Recognition of a molybdopterin synthase sulfur carrier subunit by an antibody Fv

A tryptophan on a helix was the landmark of this site on the molybdopterin synthase sulfur carrier subunit from Alphaproteobacteria. Near it lay charged helical residues, hydrophobic strands and the C-terminal tail. Every structure here was computed, and every verdict on binding came from a prediction of the interface rather than a measurement.

Target sequence: MITCVYFAWVREGIGCESETIAPPADCTSLADIIHWLKGQSPGHHRVLADPSALRFAINLDHATLESPIREGDELAIFPPITGG

Starting Fv, the first lead: VH: EVQLQESGPSLVKPSQTLSLTCSVTGDTSKYDEWSWIRKFPGNKLEYMGYIILPGIPGYHPSLKSRISITRDTSKNQHYLQLSSVTTEDTATYYCANLDNDYWGEGTLVTVSA VL: DIVLTQSPATLSVTPGDSVSLSCRASQSVSDFLHWYQQKSHESPRLLIKYASTRMSGIPSRFSGSGSGTDFTLSINSVETEDFGMYFCQQALEMLRTFGGGTKLEIK

In silico complex, binder last:
Amino acid sequence: MITCVYFAWVREGIGCESETIAPPADCTSLADIIHWLKGQSPGHHRVLADPSALRFAINLDHATLESPIREGDELAIFPPITGG
Amino acid sequence: EVQLQESGPSLVKPSQTLSLTCSVTGDTSKYDEWSWIRKFPGNKLEYMGYIILPGIPGYHPSLKSRISITRDTSKNQHYLQLSSVTTEDTATYYCANLDNDYWGEGTLVTVSA
Amino acid sequence: DIVLTQSPATLSVTPGDSVSLSCRASQSVSDFLHWYQQKSHESPRLLIKYASTRMSGIPSRFSGSGSGTDFTLSINSVETEDFGMYFCQQALEMLRTFGGGTKLEIK
């Protein structure tokens, strides 16, 4: 189980503030999770279509698409901070 | 529903650190976003920064060397610290949850010798 | 950083007039542009989200339009309760910015 938390226009586009997900056991990187999340709804697909336009944190630490993600982790997804 | 209330000193001397507390009632979620905004004399608004989750802040570049935003989820409070203040930091300071349009009443802080 | 330029700085009108307030962004913000009202001695209030979505409880005389860099807030038939400050805000980035504001005042 992984807890996802969404902010700003990411939250509004996906349609919830947070959700607990149970991705396949072979999803071991953030990239795997994002790819799997894109299939969960039209909102997920639209918001997560270009992950380079997003920022991520795992357990409060900055993360990249290559970062490992494990059972019990908390994933935050949010817009770019500054500079566009 | 949520109520926000700013608290702290109304007068601060130049070069000191301005410290404000935002107290939140009714909200038990620790995954919210909380922002600090200030209004200068002359009716200009400046977004100062945010905190998401208990430990992920973000700061406006113009303030980045002087600002700290922190949160204590057990008390439902978040805090603003602004170091090395000058008279140009005189403003009404608001805490807010912008996405849900919740604002505190604001607190005027005057920086004066 | 994204700069928002609001014009005019002041609008003097008689109740019943219709007005348009302008907000121009220094770079595209898509439709991530919000409008706030702030009356004297009050906290800001969100009027319009995402360029054109009116918030619940906001009178239908308020409307927003635009995308990219050019945005307009329109008030049809201004009422006495509408006088005050109006701010645009970009919400494309986590670090929002506000425009300099337009003061709507009685003529």

Numbering is sequential along each chain. Antibody residues and mutations are marked HC or LC, for heavy and light chain, and unmarked residues belong to the target.

The first variant combined HC I52L and LC L95P. HC Ile52 had packed on Phe7 and Phe78, while LC Leu95 lay against Ile81 and Thr82, hydrogen bonded to Ile81 backbone to backbone. The variant was dropped, with far worse predicted binding and no reliable pose. Proline lacks an amide hydrogen and may have broken that backbone pairing.

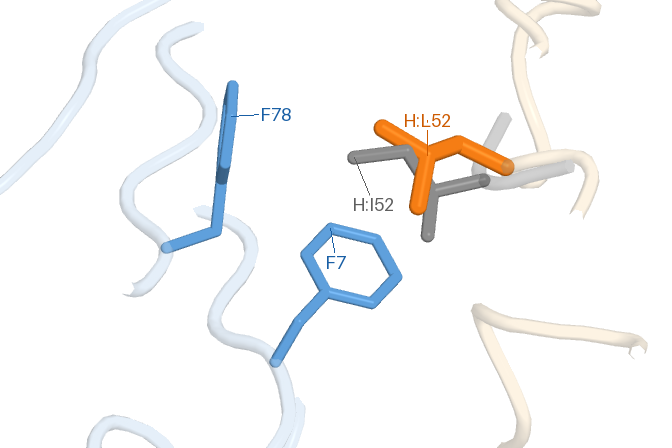
HC I52L overlaid on the earlier pose, with the old side chain gray, the new one orange, and target Phe7 and Phe78 blue. Throughout, dashed lines are the polar contacts of just the one model drawn; the discussion ignores those that don't recur across predictions.

Next came HC Y31R, D32L and L53I with LC Y50L. HC Tyr31 had no stable contact, HC Asp32 grazed Phe7, HC Leu53 packed on Phe7 and Leu60, and LC Tyr50 hydrogen bonded to Glu12. So altered, the Fv was predicted to bind far more loosely. Its placement was uncertain, and no single mutation could be blamed.

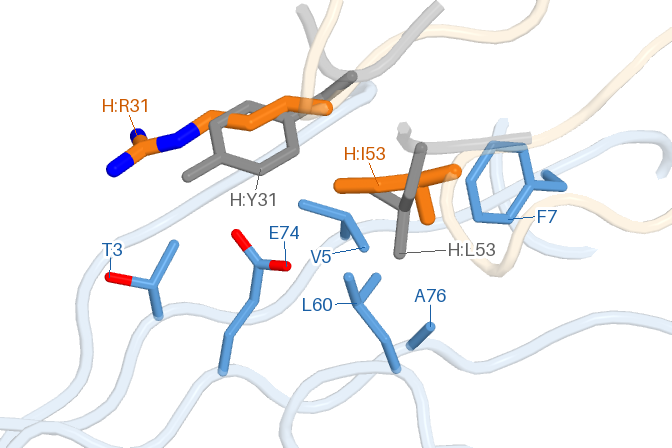
HC L53I and Y31R near Val5, Phe7, Leu60 and Glu74.

HC I52K and LC E93I replaced the isoleucine on Phe7 and Phe78 and a glutamate that touched Thr82 and hydrogen bonded to the Gly83 and Gly84 backbone. The pair strongly disfavored modelled binding, leaving no convincing complex. Burying a lysine charge against phenylalanines was a plausible cost.

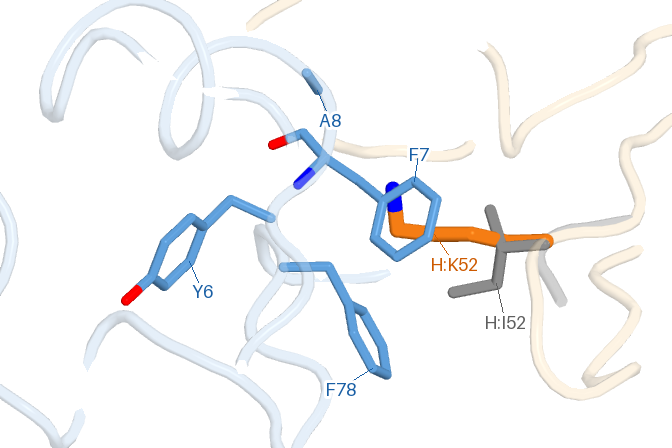
HC I52K overlaid on the earlier pose beside Phe7 and Phe78.

HC P54N and I56V altered CDR-H2, where the proline brushed Leu60 and the isoleucine packed against it. Computationally, this Fv bound far less favorably than the current lead and found no settled position. Losing proline may have loosened the loop.

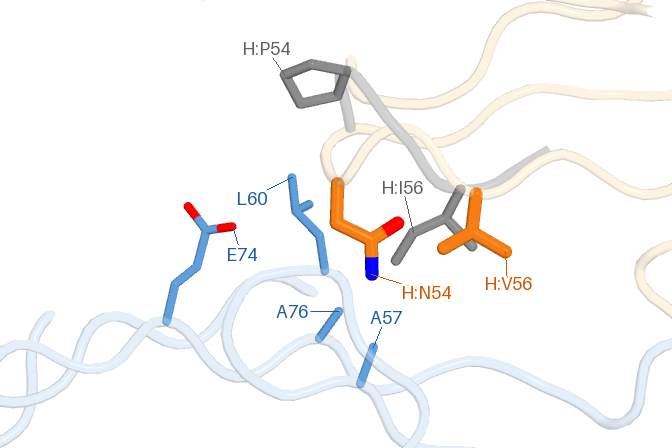
HC P54N and I56V overlaid on the earlier pose near Ala57 and Leu60.

HC L53F enlarged the leucine on Phe7 and Leu60, and HC N100A trimmed a residue without lasting target contact. This variant was discarded, its predicted binding much worse and its pose unreliable. The ring may have been too bulky.

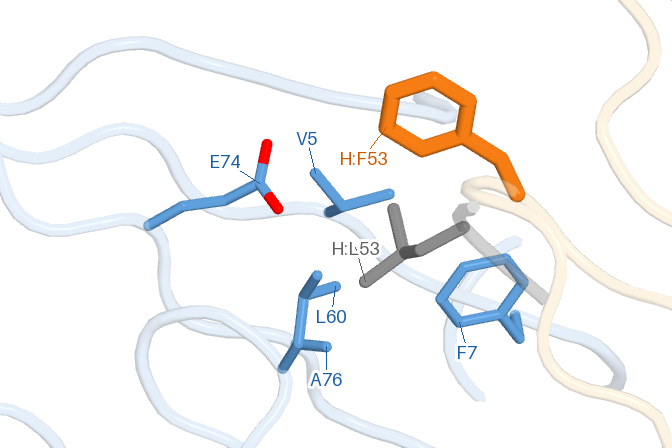
HC L53F beside Phe7 and Leu60.

HC I56V, at the Leu60 contact, was then paired with LC E93R, replacing the glutamate on the tail. With both adopted, the Fv was predicted to bind far more tightly and became the current lead. HC Val56 still met Leu60, while LC Arg93 packed on Pro80, Thr82 and Gly83 and hydrogen bonded to the Thr82 backbone. HC Ser29 and HC Tyr31 also reached Glu17 and Ser18, respectively. Removing negative charge near the terminal carboxylate probably helped. Since valine was tolerated here, HC P54N became the likelier cause of the earlier loss.

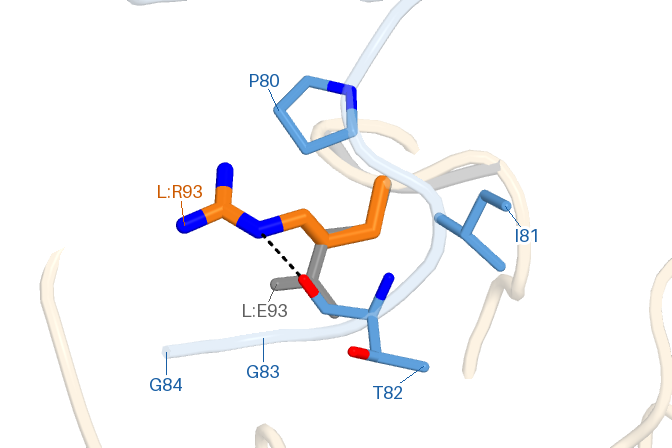
LC E93R along the tail from Pro80 to Gly84.

HC L53I reshaped the leucine on Phe7 and Leu60, and LC R96V removed an arginine that skimmed Ala8. Applied to the current lead, they heavily disfavored predicted binding. No dependable pose emerged, but isoleucine, branching nearer the backbone, may have fitted poorly.

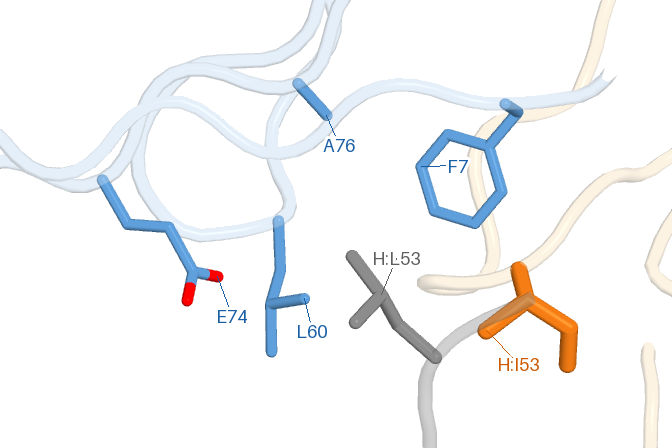
HC L53I beside Phe7 and Leu60.

HC L53K changed the same leucine, together with HC D99S at an aspartate now only grazing Ala8 and Arg11. In computation, this Fv compared very unfavorably with the current lead and could not be placed with confidence. A charge probably suited the hydrophobic patch badly.

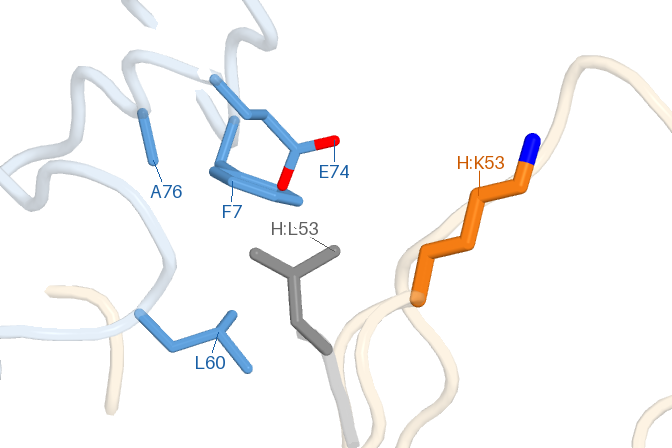
HC L53K beside Phe7 and Leu60.

HC I52Y and P54F put aromatic rings in place of the isoleucine on Phe7 and Phe78 and the proline near Leu60. The variant was dropped for far worse predicted binding. Its pose was unresolved, though crowding was a reasonable suspicion.

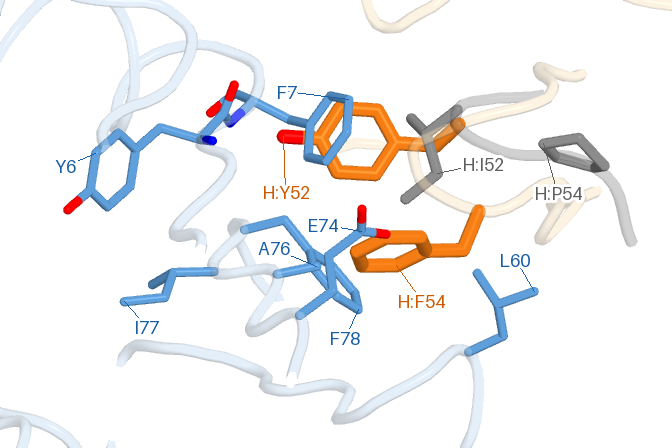
HC I52Y and P54F overlaid on the earlier pose near Phe7, Leu60 and Phe78.

LC F32L and M94D followed. The phenylalanine had packed on Trp9, and the methionine lay among Phe78, Pro79 and Ile81, its backbone bonded to that of Pro80. With these in place, the Fv was expected to bind far more loosely, and no credible complex formed. Aspartate probably could not replace methionine's long nonpolar reach.

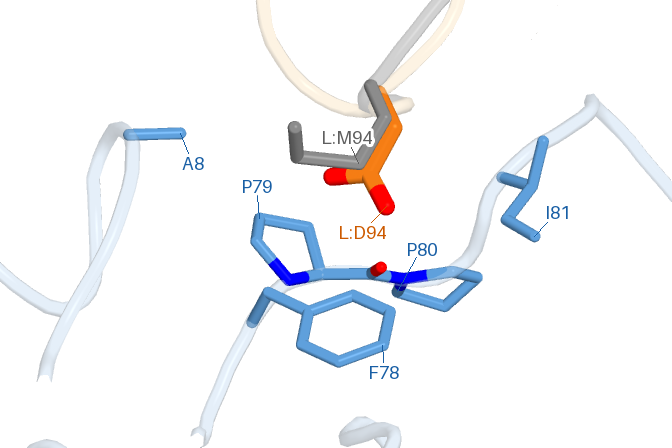
LC M94D overlaid on the earlier pose among Phe78, Pro79, Pro80 and Ile81.

HC G55N changed a glycine with no steady contact, and HC D99Y replaced the aspartate near Ala8 and Arg11. Together they favored predicted binding and entered the current lead. HC Asn55 made no firm contact, but HC Tyr99 packed on Arg11 and Glu12 and hydrogen bonded to the latter. Exchanging an acid near Glu12 for a hydrogen bond donor likely outweighed the packing that HC Ile52 lost on Phe78 and HC Val56 on Leu60.

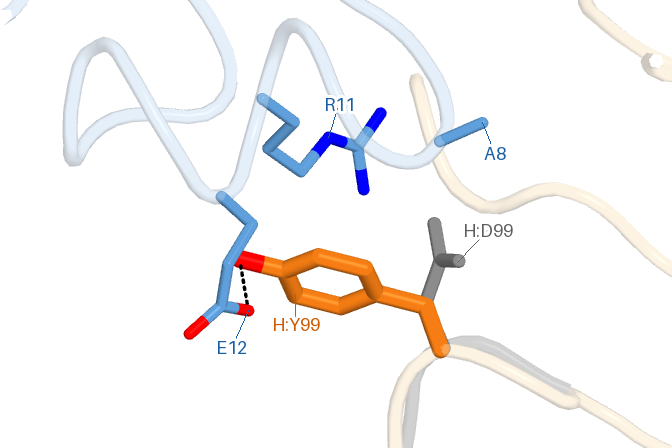
HC D99Y beside Ala8, Arg11 and Glu12.

HC Y50F and V56I changed residues in slight contact with Ile81 and Leu60, respectively. Computationally, the Fv bound more favorably than the current lead and replaced it. HC Phe50 now packed on Ile81, the restored HC Ile56 only brushed Ala57 and Leu60, and HC Tyr31 regained a hydrogen bond to Glu74. Shedding the hydroxyl may have let the ring settle against nonpolar Ile81.

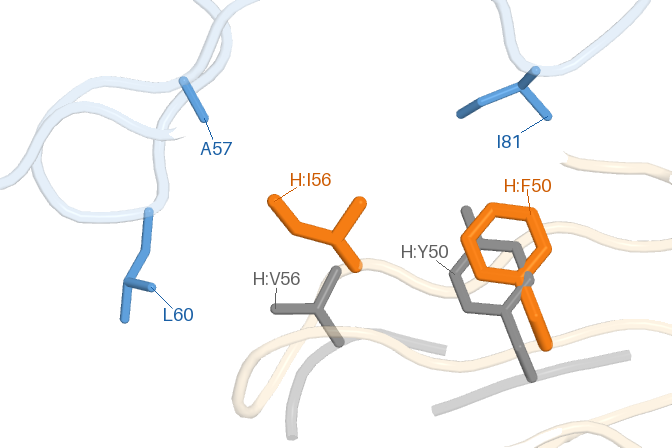
HC Y50F and V56I near Ala57, Leu60 and Ile81.

HC G58I enlarged a glycine that skirted Ile81, and LC M94V shortened the methionine on Phe78, Pro79 and Ile81. The variant was set aside, with much poorer predicted binding and no trustworthy pose. Valine may have left a cavity, or isoleucine may have lacked room.

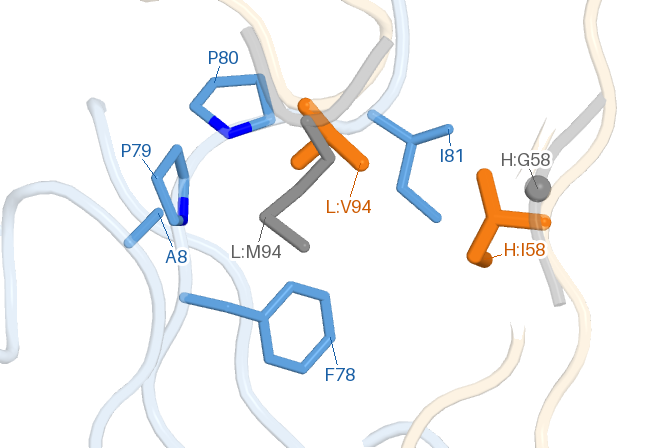
LC M94V and HC G58I overlaid on the earlier pose near Phe78, Pro79 and Ile81.

HC K30T changed a lysine with no persistent contact, and LC R93Q replaced the arginine on Pro80, Thr82 and Gly83. With both, the Fv was predicted to bind about as before, so the current lead stood. HC Thr30 stayed clear of the target and LC Gln93 kept only the Thr82 packing, suggesting that positive charge was dispensable there.

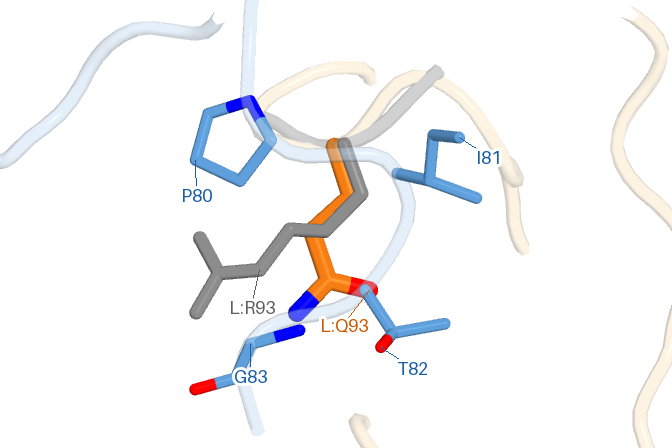
LC R93Q along Pro80 to Gly83.

LC R93Q returned with HC P57F, LC F32K and LC L95I. Besides the arginine on the tail, these replaced a proline without steady contact, the phenylalanine on Trp9 and the leucine on Ile81 and Thr82. The set favored modelled binding and became the current lead. LC Gln93 hydrogen bonded to the Gly83 backbone, LC Lys32 packed on Trp9, LC Ile95 preserved the leucine's contacts, and HC Phe57 grazed Ile81. HC Tyr31 also reached Phe7, and HC Ile56 reached Phe78. Lysine can form a cation-pi interaction with tryptophan, but no mutation could be credited alone.

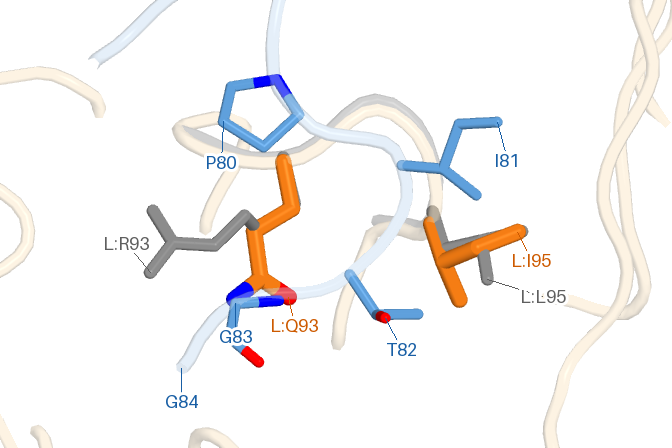
LC R93Q and L95I along Pro80 to Gly84.

HC E33Y replaced a glutamate that now skimmed Ala8, and HC L53I again changed the leucine on Phe7 and Leu60. In computation, this Fv bound far less favorably than the current lead. HC Tyr33 only skimmed Ala8, HC Ile53 kept Leu60 but lost Phe7, and HC Tyr31 stopped packing on Ser18 and Glu74. That lost packing probably outweighed new hydrogen bonds to Ala8 and Glu12.

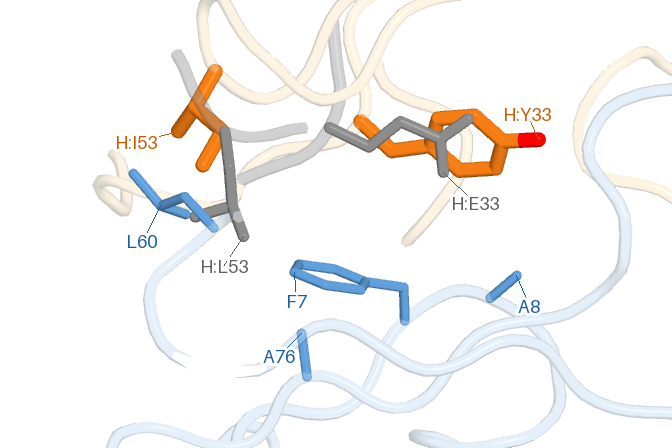
HC L53I and E33Y near Phe7, Ala8 and Leu60.

HC E33R and N55Y changed that glutamate and an asparagine at the edge of Leu60. The variant was dropped, with far worse predicted binding. HC Arg33 grazed Ala8 and HC Tyr55 held no contact. Again LC Tyr50 gained a hydrogen bond to Glu12 while HC Tyr31 lost its packing on Ser18 and Glu74, and HC Ile52 also left Phe78. The recurring shift suggested that HC Glu33 helped position its neighbors.

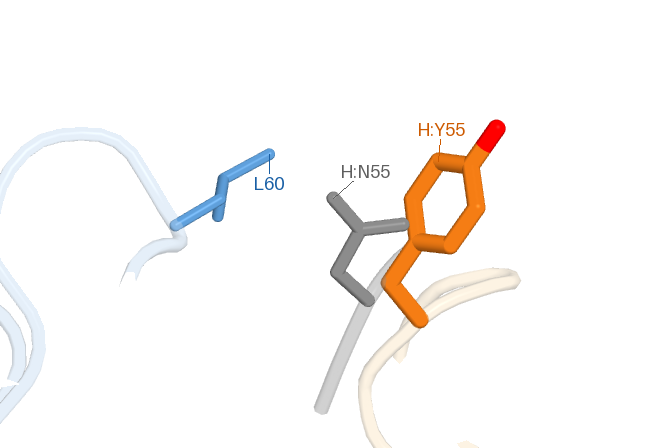
HC N55Y near Leu60.

The best design carried HC Y50F, G55N, P57F and D99Y with LC F32K, E93Q and L95I. Its interface was modelled confidently, and its predicted binding far exceeded that of the starting Fv.

Final sequence: VH: EVQLQESGPSLVKPSQTLSLTCSVTGDTSKYDEWSWIRKFPGNKLEYMGFIILPNIFGYHPSLKSRISITRDTSKNQHYLQLSSVTTEDTATYYCANLYNDYWGEGTLVTVSA VL: DIVLTQSPATLSVTPGDSVSLSCRASQSVSDKLHWYQQKSHESPRLLIKYASTRMSGIPSRFSGSGSGTDFTLSINSVETEDFGMYFCQQALQMIRTFGGGTKLEIK

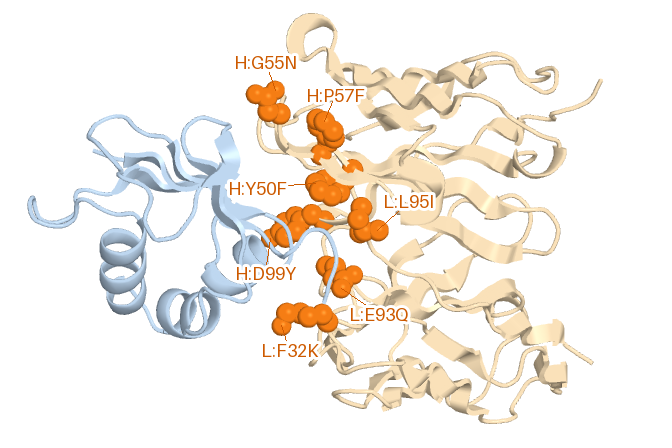
The final complex, with the target pale blue, the Fv pale orange and side chains differing from the start as orange spheres.

The predictions favored aliphatic CDR-H2 side chains on Phe7, Leu60 and Phe78, particularly HC Ile52 and HC Leu53, with HC Pro54 beside them and HC Tyr31 spanning the neighboring strands. Along the tail they favored LC Met94, backbone pairing through LC Met94 and LC Ile95, arginine or glutamine at LC position 93, and HC Phe50 on Ile81. On the helix, Trp9 accepted phenylalanine or lysine at LC position 32, while Glu12 was met by the hydroxyl of HC Tyr99 and a salt bridge from LC Lys49.

They argued against acids near Glu12 or the tail, charge, bulk or altered branching at HC positions 52 and 53, a shorter side chain at LC position 94, proline at LC position 95, and replacing HC Glu33. Because mutations always came in groups, each of these preferences remained an inference.